The target is a DUF167 domain-containing protein from Chloroflexota.

Target sequence: MSEPRLHNGKKGAALTVRVVPGSEKDGIVAVLKDGTLKVGVQAQGEAVNNALLAFLAELFEVPVTKFEIVAGASGVDKLISVLDVDVQTVQEKVFARLQ

Starting nanobody, numbered sequentially along the chain: QVQLVESGGGLVQAGGSLRLSCAASGRTSSIKAYGWFRQAQGKEREFVATIIVPGGATYYTNSVKGRFTISRDDATNTVYLQMNSLKPEDTAIYYCAAQRGGFVISYDDAEEFDYWGQGTQVTVSS

All structures and effects on binding described here were predicted by computer, not measured.

## Candidate 1: A110P

A110, in the binder's CDR3, had no steady contact with the target. Replacing it with proline left the modelled interface about as good as before. The proline made no steady contact either, although binder A57 now packed against target V70. The starting design remained the current lead.

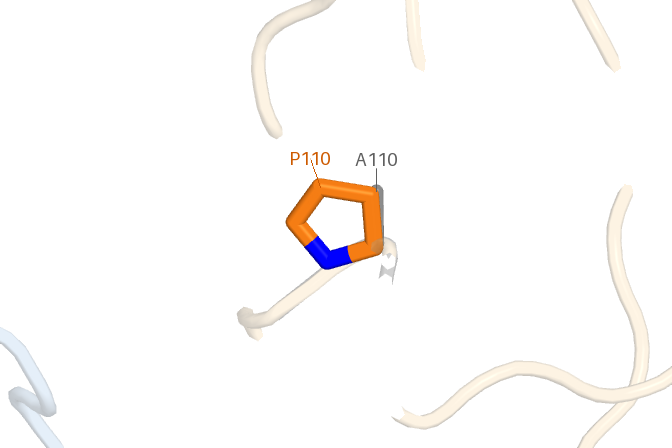
A110P, with no target residue near enough to draw; close-ups show the old side chain in gray, the new in orange and target residues in blue. Only one of the repeated predictions is pictured each time, with dashes for its possible hydrogen bonds; some don't hold up in repeat predictions, and the text doesn't count them.

## Candidate 2: K32Y+Y107K

Binder K32, in CDR1, hydrogen-bonded to the backbone of target D34, while Y107, in CDR3, lay against target G12 and A13. Together the edits were computed to be highly unfavorable and were dropped. No reliable bound arrangement emerged, and this candidate alone could not show which edit was responsible.

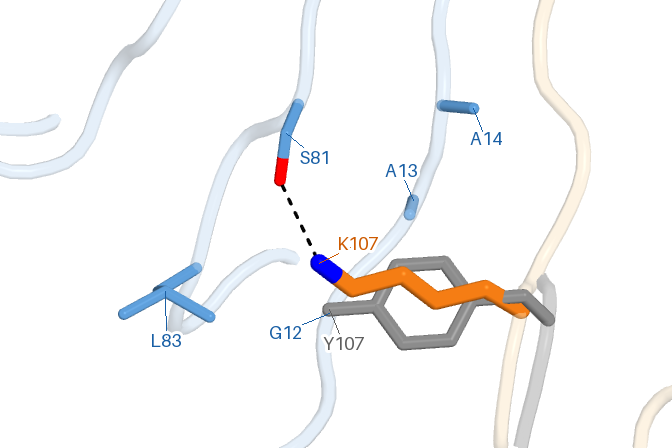
Y107K with target G12, A13, A14, S81 and L83.

## Candidate 3: Y107K

This time only the tyrosine resting on target G12 and A13 was replaced. The modelled interface deteriorated severely, again with no dependable placement of the binder, and the edit was discarded. Y107K was thus enough for a large loss, leaving the effect of K32Y unknown. A charged lysine is probably a poor cover for these small, nonpolar strand residues.

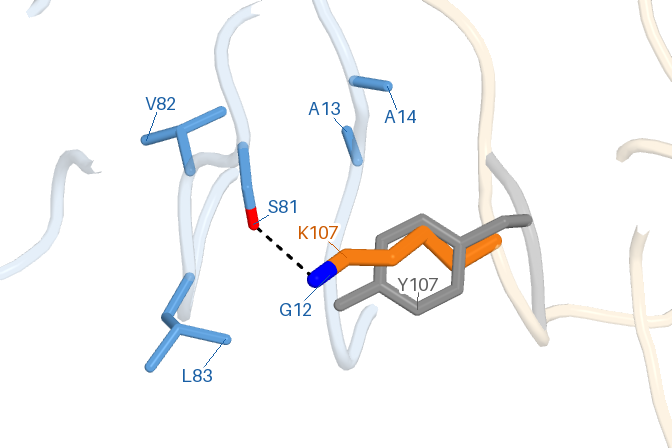
Y107K with target G12, A13, A14, S81, V82 and L83.

## Candidate 4: D108N

D108 in CDR3 only grazed target K10, K11 and G12. The change to asparagine was computed to be favorable, and this candidate became the current lead. N108 hydrogen-bonded to the backbone of K10 and G12, and both packed against and hydrogen-bonded to target H7. An amide can donate hydrogen bonds to backbone carbonyls, which a carboxylate cannot, and this may have mattered more than carrying a negative charge near the lysines.

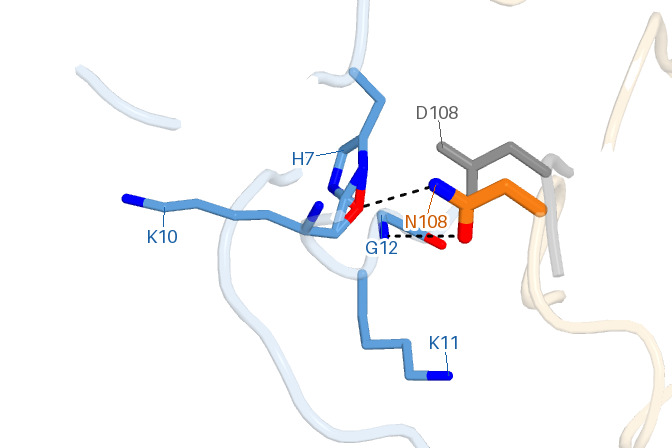
D108N with target H7, K10, K11 and G12.

## Candidate 5: Y59F+E112T

Binder Y59, in CDR2, packed against target R5 and S81 and hydrogen-bonded to S81. E112, in CDR3, brushed target V87. With both replaced, the modelled interface deteriorated, so neither edit was kept. F59 lay against target A14 and S81 without the hydrogen bond, and T112 had no steady contact. Loss of the tyrosine hydroxyl is a plausible cause, but the two edits were not separated.

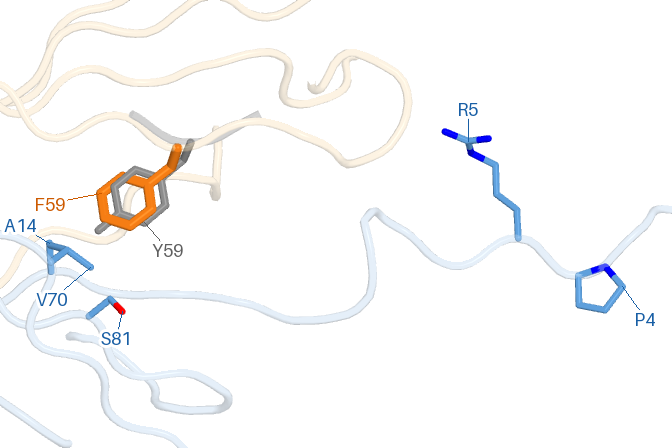
Y59F with target P4, R5, A14, V70 and S81.

## Candidate 6: Y107I

In the current lead, binder Y107 covered target G12 and A13, and its backbone hydrogen-bonded to that of G12. Isoleucine improved the modelled interface and was carried forward alongside D108N. It preserved those interactions, while binder I52 lost its contact with target A14. The contacts do not explain the gain. A hydrophobic, β-branched residue may suit pairing with the target strand, which would fit isoleucine ranking above tyrosine and lysine far below it.

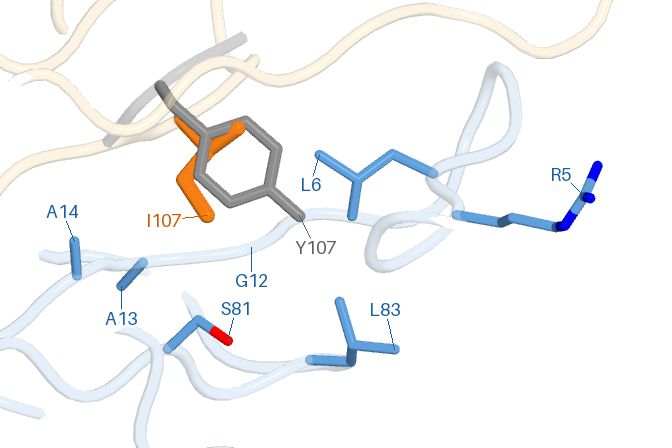
Y107I with target R5, L6, G12, A13, A14, S81 and L83.

## Candidate 7: F103S

F103 in CDR3 sat among target V31, L37, Q91, V94 and F95, with backbone hydrogen bonds to target T16 and G35. Shrinking it to serine was computed to be roughly neutral, and the current lead kept phenylalanine. S103 packed only against L37 and hydrogen-bonded to Q91, while binder I105 gained packing on target A14. These gains may have offered some compensation, but they do not readily explain why losing so much hydrophobic contact cost so little.

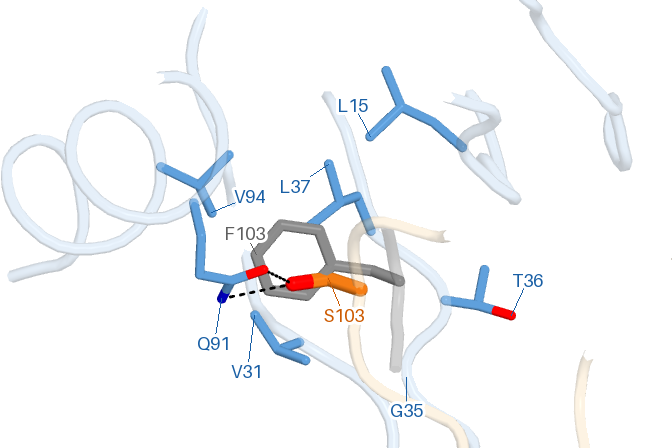
F103S with target L15, V31, G35, T36, L37, Q91 and V94.

## Candidate 8: G55A+A57V

In CDR2, G55 had no steady target contact and A57 only just reached target V70 and L79. This pair proved favorable in the computation, and both edits joined the current lead. V57 packed against V70 and L79, and A55 lightly touched L79. The added nonpolar bulk probably covered this hydrophobic strand surface better, though neither edit was tested alone.

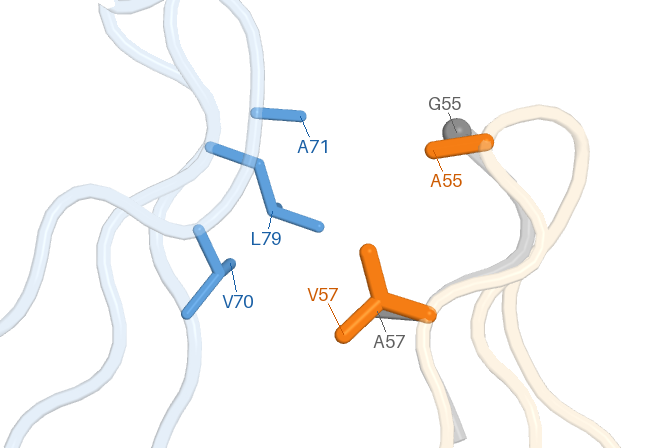
G55A+A57V with target V70, A71 and L79.

## Candidate 9: A110P

Proline was tried again at binder A110, which still had no steady target contact in the current lead. The modelled interface was essentially unchanged, and alanine stayed. P110 also stayed clear of the target, which likely explains the indifference in both backgrounds.

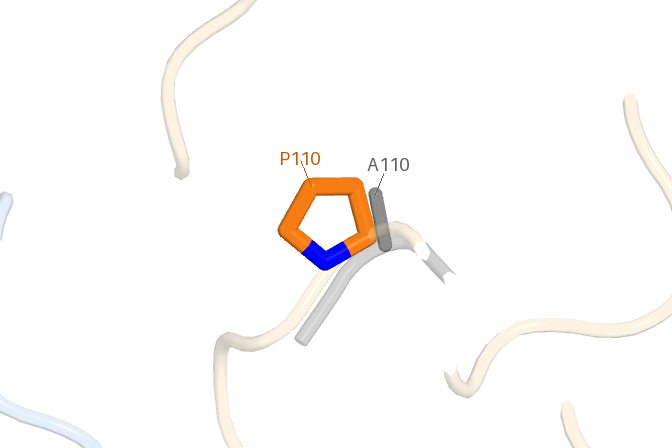
A110P, with no target residue within drawing distance.

## Candidate 10: V104L+E112F

Binder V104 nestled against target L15, V87, V90 and Q91, and E112 now packed against V87. The combination was computed to be unfavorable and was set aside. L104 and F112 touched the same target residues as their predecessors, but binder D109 stopped packing against target K11. The larger side chains may have nudged CDR3 out of position without reaching new partners; the loss cannot be assigned to either one.

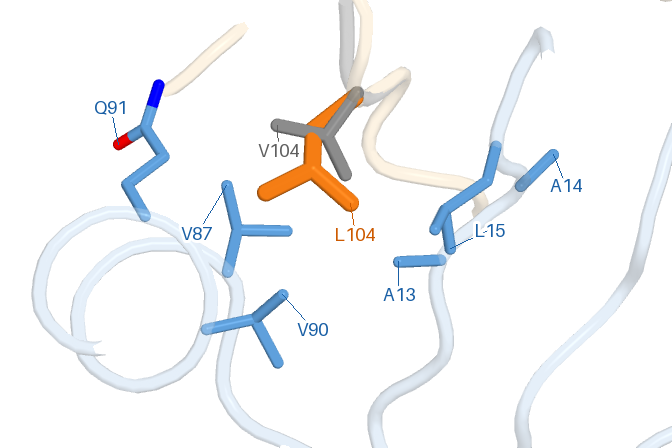
V104L with target A13, A14, L15, V87, V90 and Q91.

## Candidate 11: S106R

S106 in CDR3 made only glancing contact with target G12 and V87. With arginine there, the modelled interface deteriorated sharply, and the current lead was retained. R106 packed against V87 and binder Y59 reached target P4, but packing was lost between binder V104 and target Q91, binder D109 and target K11, and binder E112 and target V87. A long, charged side chain probably crowded the gap between the target's strand and helix, displacing its neighbours.

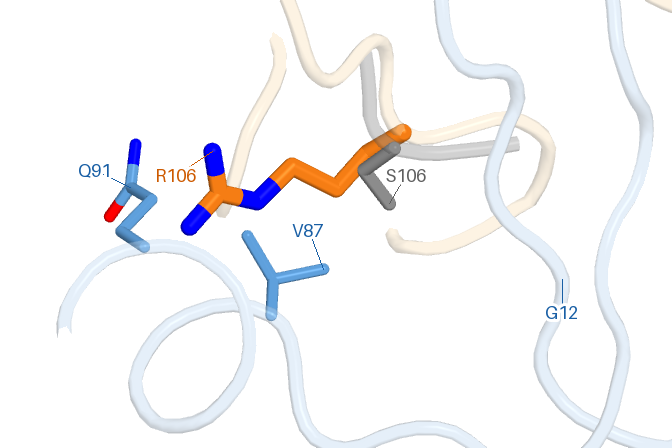
S106R with target G12, V87 and Q91.

## Candidate 12: D109R

Binder D109 packed against target K11 and formed a salt bridge with it. Reversing the charge made little computed difference, and the edit was not adopted. R109 still packed against K11, despite the like charges. Elsewhere, binder Y59 gained contact with target P4, and framework N62 formed a backbone hydrogen bond with target L6. Either these offset the loss or the salt bridge contributed little.

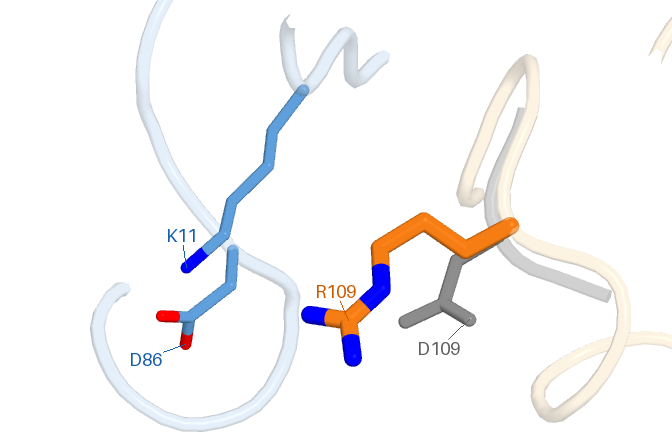
D109R with target K11 and D86.

## Candidate 13: N108H

In the current lead, binder N108 packed against target L6 and hydrogen-bonded to the backbone of target K10 and G12. Histidine was computed to be unfavorable, so asparagine remained. H108 kept the hydrogen bonds but packed against K11 instead of L6, and binder D109 lost both its packing and its salt bridge with K11. The position seems to need a compact hydrogen-bond donor, with the ring perhaps too bulky to fit without disturbing its surroundings.

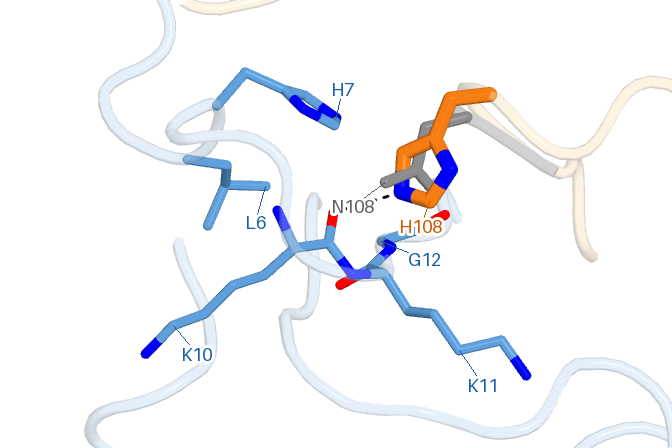
N108H with target L6, H7, K10, K11 and G12.

## Candidate 14: E112N

Binder E112, which lay against target V87, was shortened to a neutral asparagine. The modelled interface neither improved nor deteriorated appreciably, and glutamate was retained. N112 only skimmed V87, while binder I105 gained packing on target A14. The glutamate's charge and its contact with V87 therefore appeared dispensable.

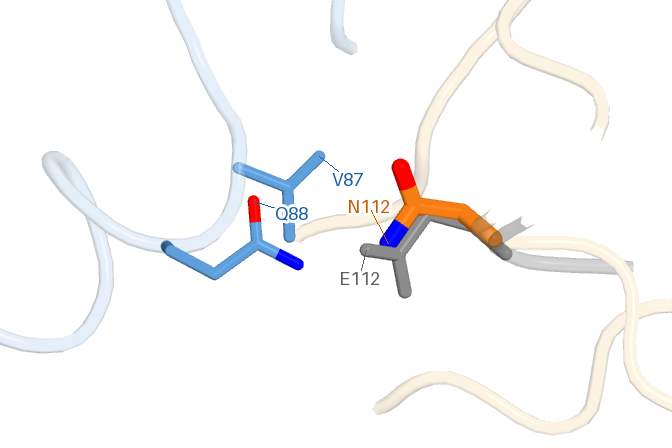
E112N with target V87 and Q88.

## Candidate 15: D109P

Proline replaced binder D109, the packing and salt-bridge partner of target K11. The computed effect was unfavorable, and the current lead stood. P109 packed against K11 without a salt bridge, and binder N62 gained contact with target N8. Since arginine had been tolerated, lost charge alone is an unlikely explanation; proline may instead have constrained the backbone next to binder N108.

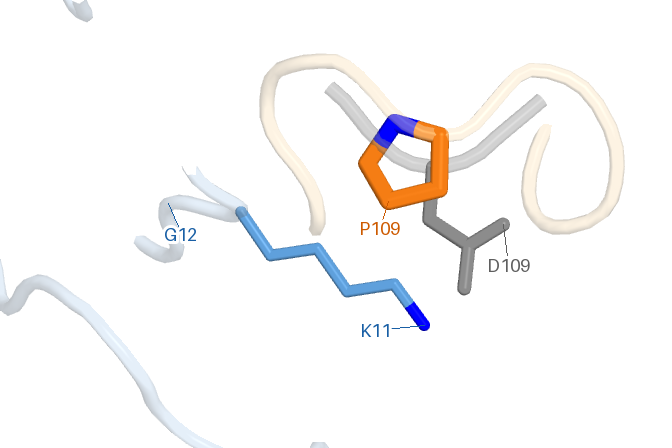
D109P with target K11 and G12.

## Candidate 16: D109S

The same aspartate, paired with target K11, was changed to serine. The modelled interface held roughly steady, and the edit was not carried forward. S109 hardly reached K11, but binder E111 formed a salt bridge with it instead. This nearby acid may have stood in for D109, consistent with a position that accepted varied charges but not proline.

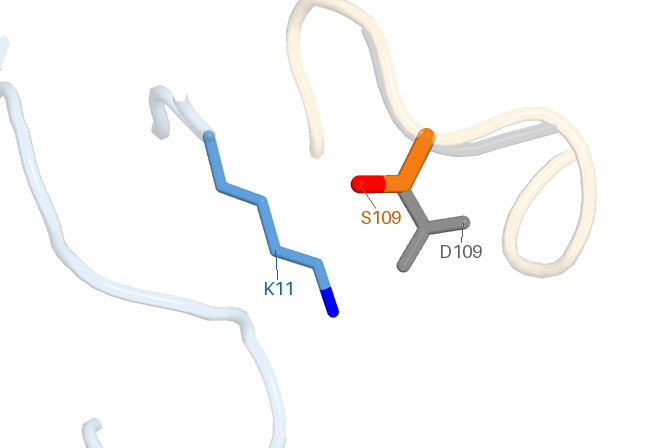
D109S with target K11.

## What the predictions favor

The best design overall was candidate 8, carrying G55A+A57V+Y107I+D108N. Its interface was confidently predicted and computed to be far more favorable than that of the starting design.

Final sequence: QVQLVESGGGLVQAGGSLRLSCAASGRTSSIKAYGWFRQAQGKEREFVATIIVPAGVTYYTNSVKGRFTISRDDATNTVYLQMNSLKPEDTAIYYCAAQRGGFVISINDAEEFDYWGQGTQVTVSS

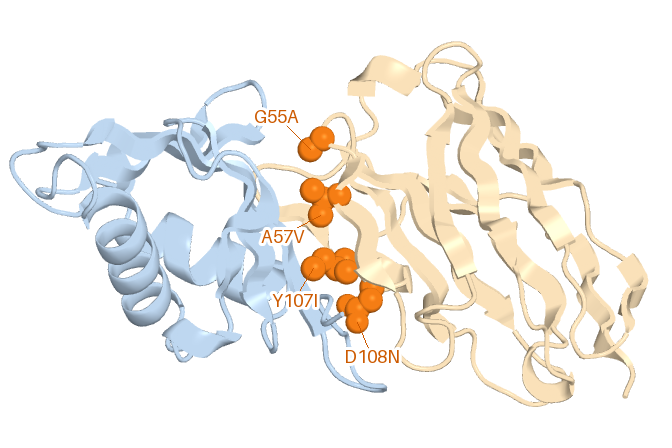
The whole final complex, with the target pale blue, the binder pale orange and side chains that differ from the start as orange spheres.

The predictions favor a CDR3 that runs along the target's G12–A14 strand, held by backbone hydrogen bonds from binder I105 and I107. Position 107 did best with a branched hydrophobic side chain, and 108 with a compact amide bonding to the backbone of target K10 and G12. Binder V104 and F103 covered the largely hydrophobic surface around target L37 and the V87–F95 helix, although serine was tolerated at 103.

In CDR2, the modelled interface favors nonpolar cover for target V70 and L79, supplied by I52 and the A55/V57 pair. The hydrogen bond from binder Y59 to target S81 is worth preserving on the evidence of a combined edit. The value of the bond from binder K32 to target D34 remains unresolved.

The predictions argue against lysine at binder 107 and arginine at 106 most strongly, and also against histidine at 108, proline at 109 and the pairs Y59F+E112T and V104L+E112F. There was more freedom toward the end of CDR3, where arginine or serine at 109, proline at 110 and asparagine at 112 each made little computed difference.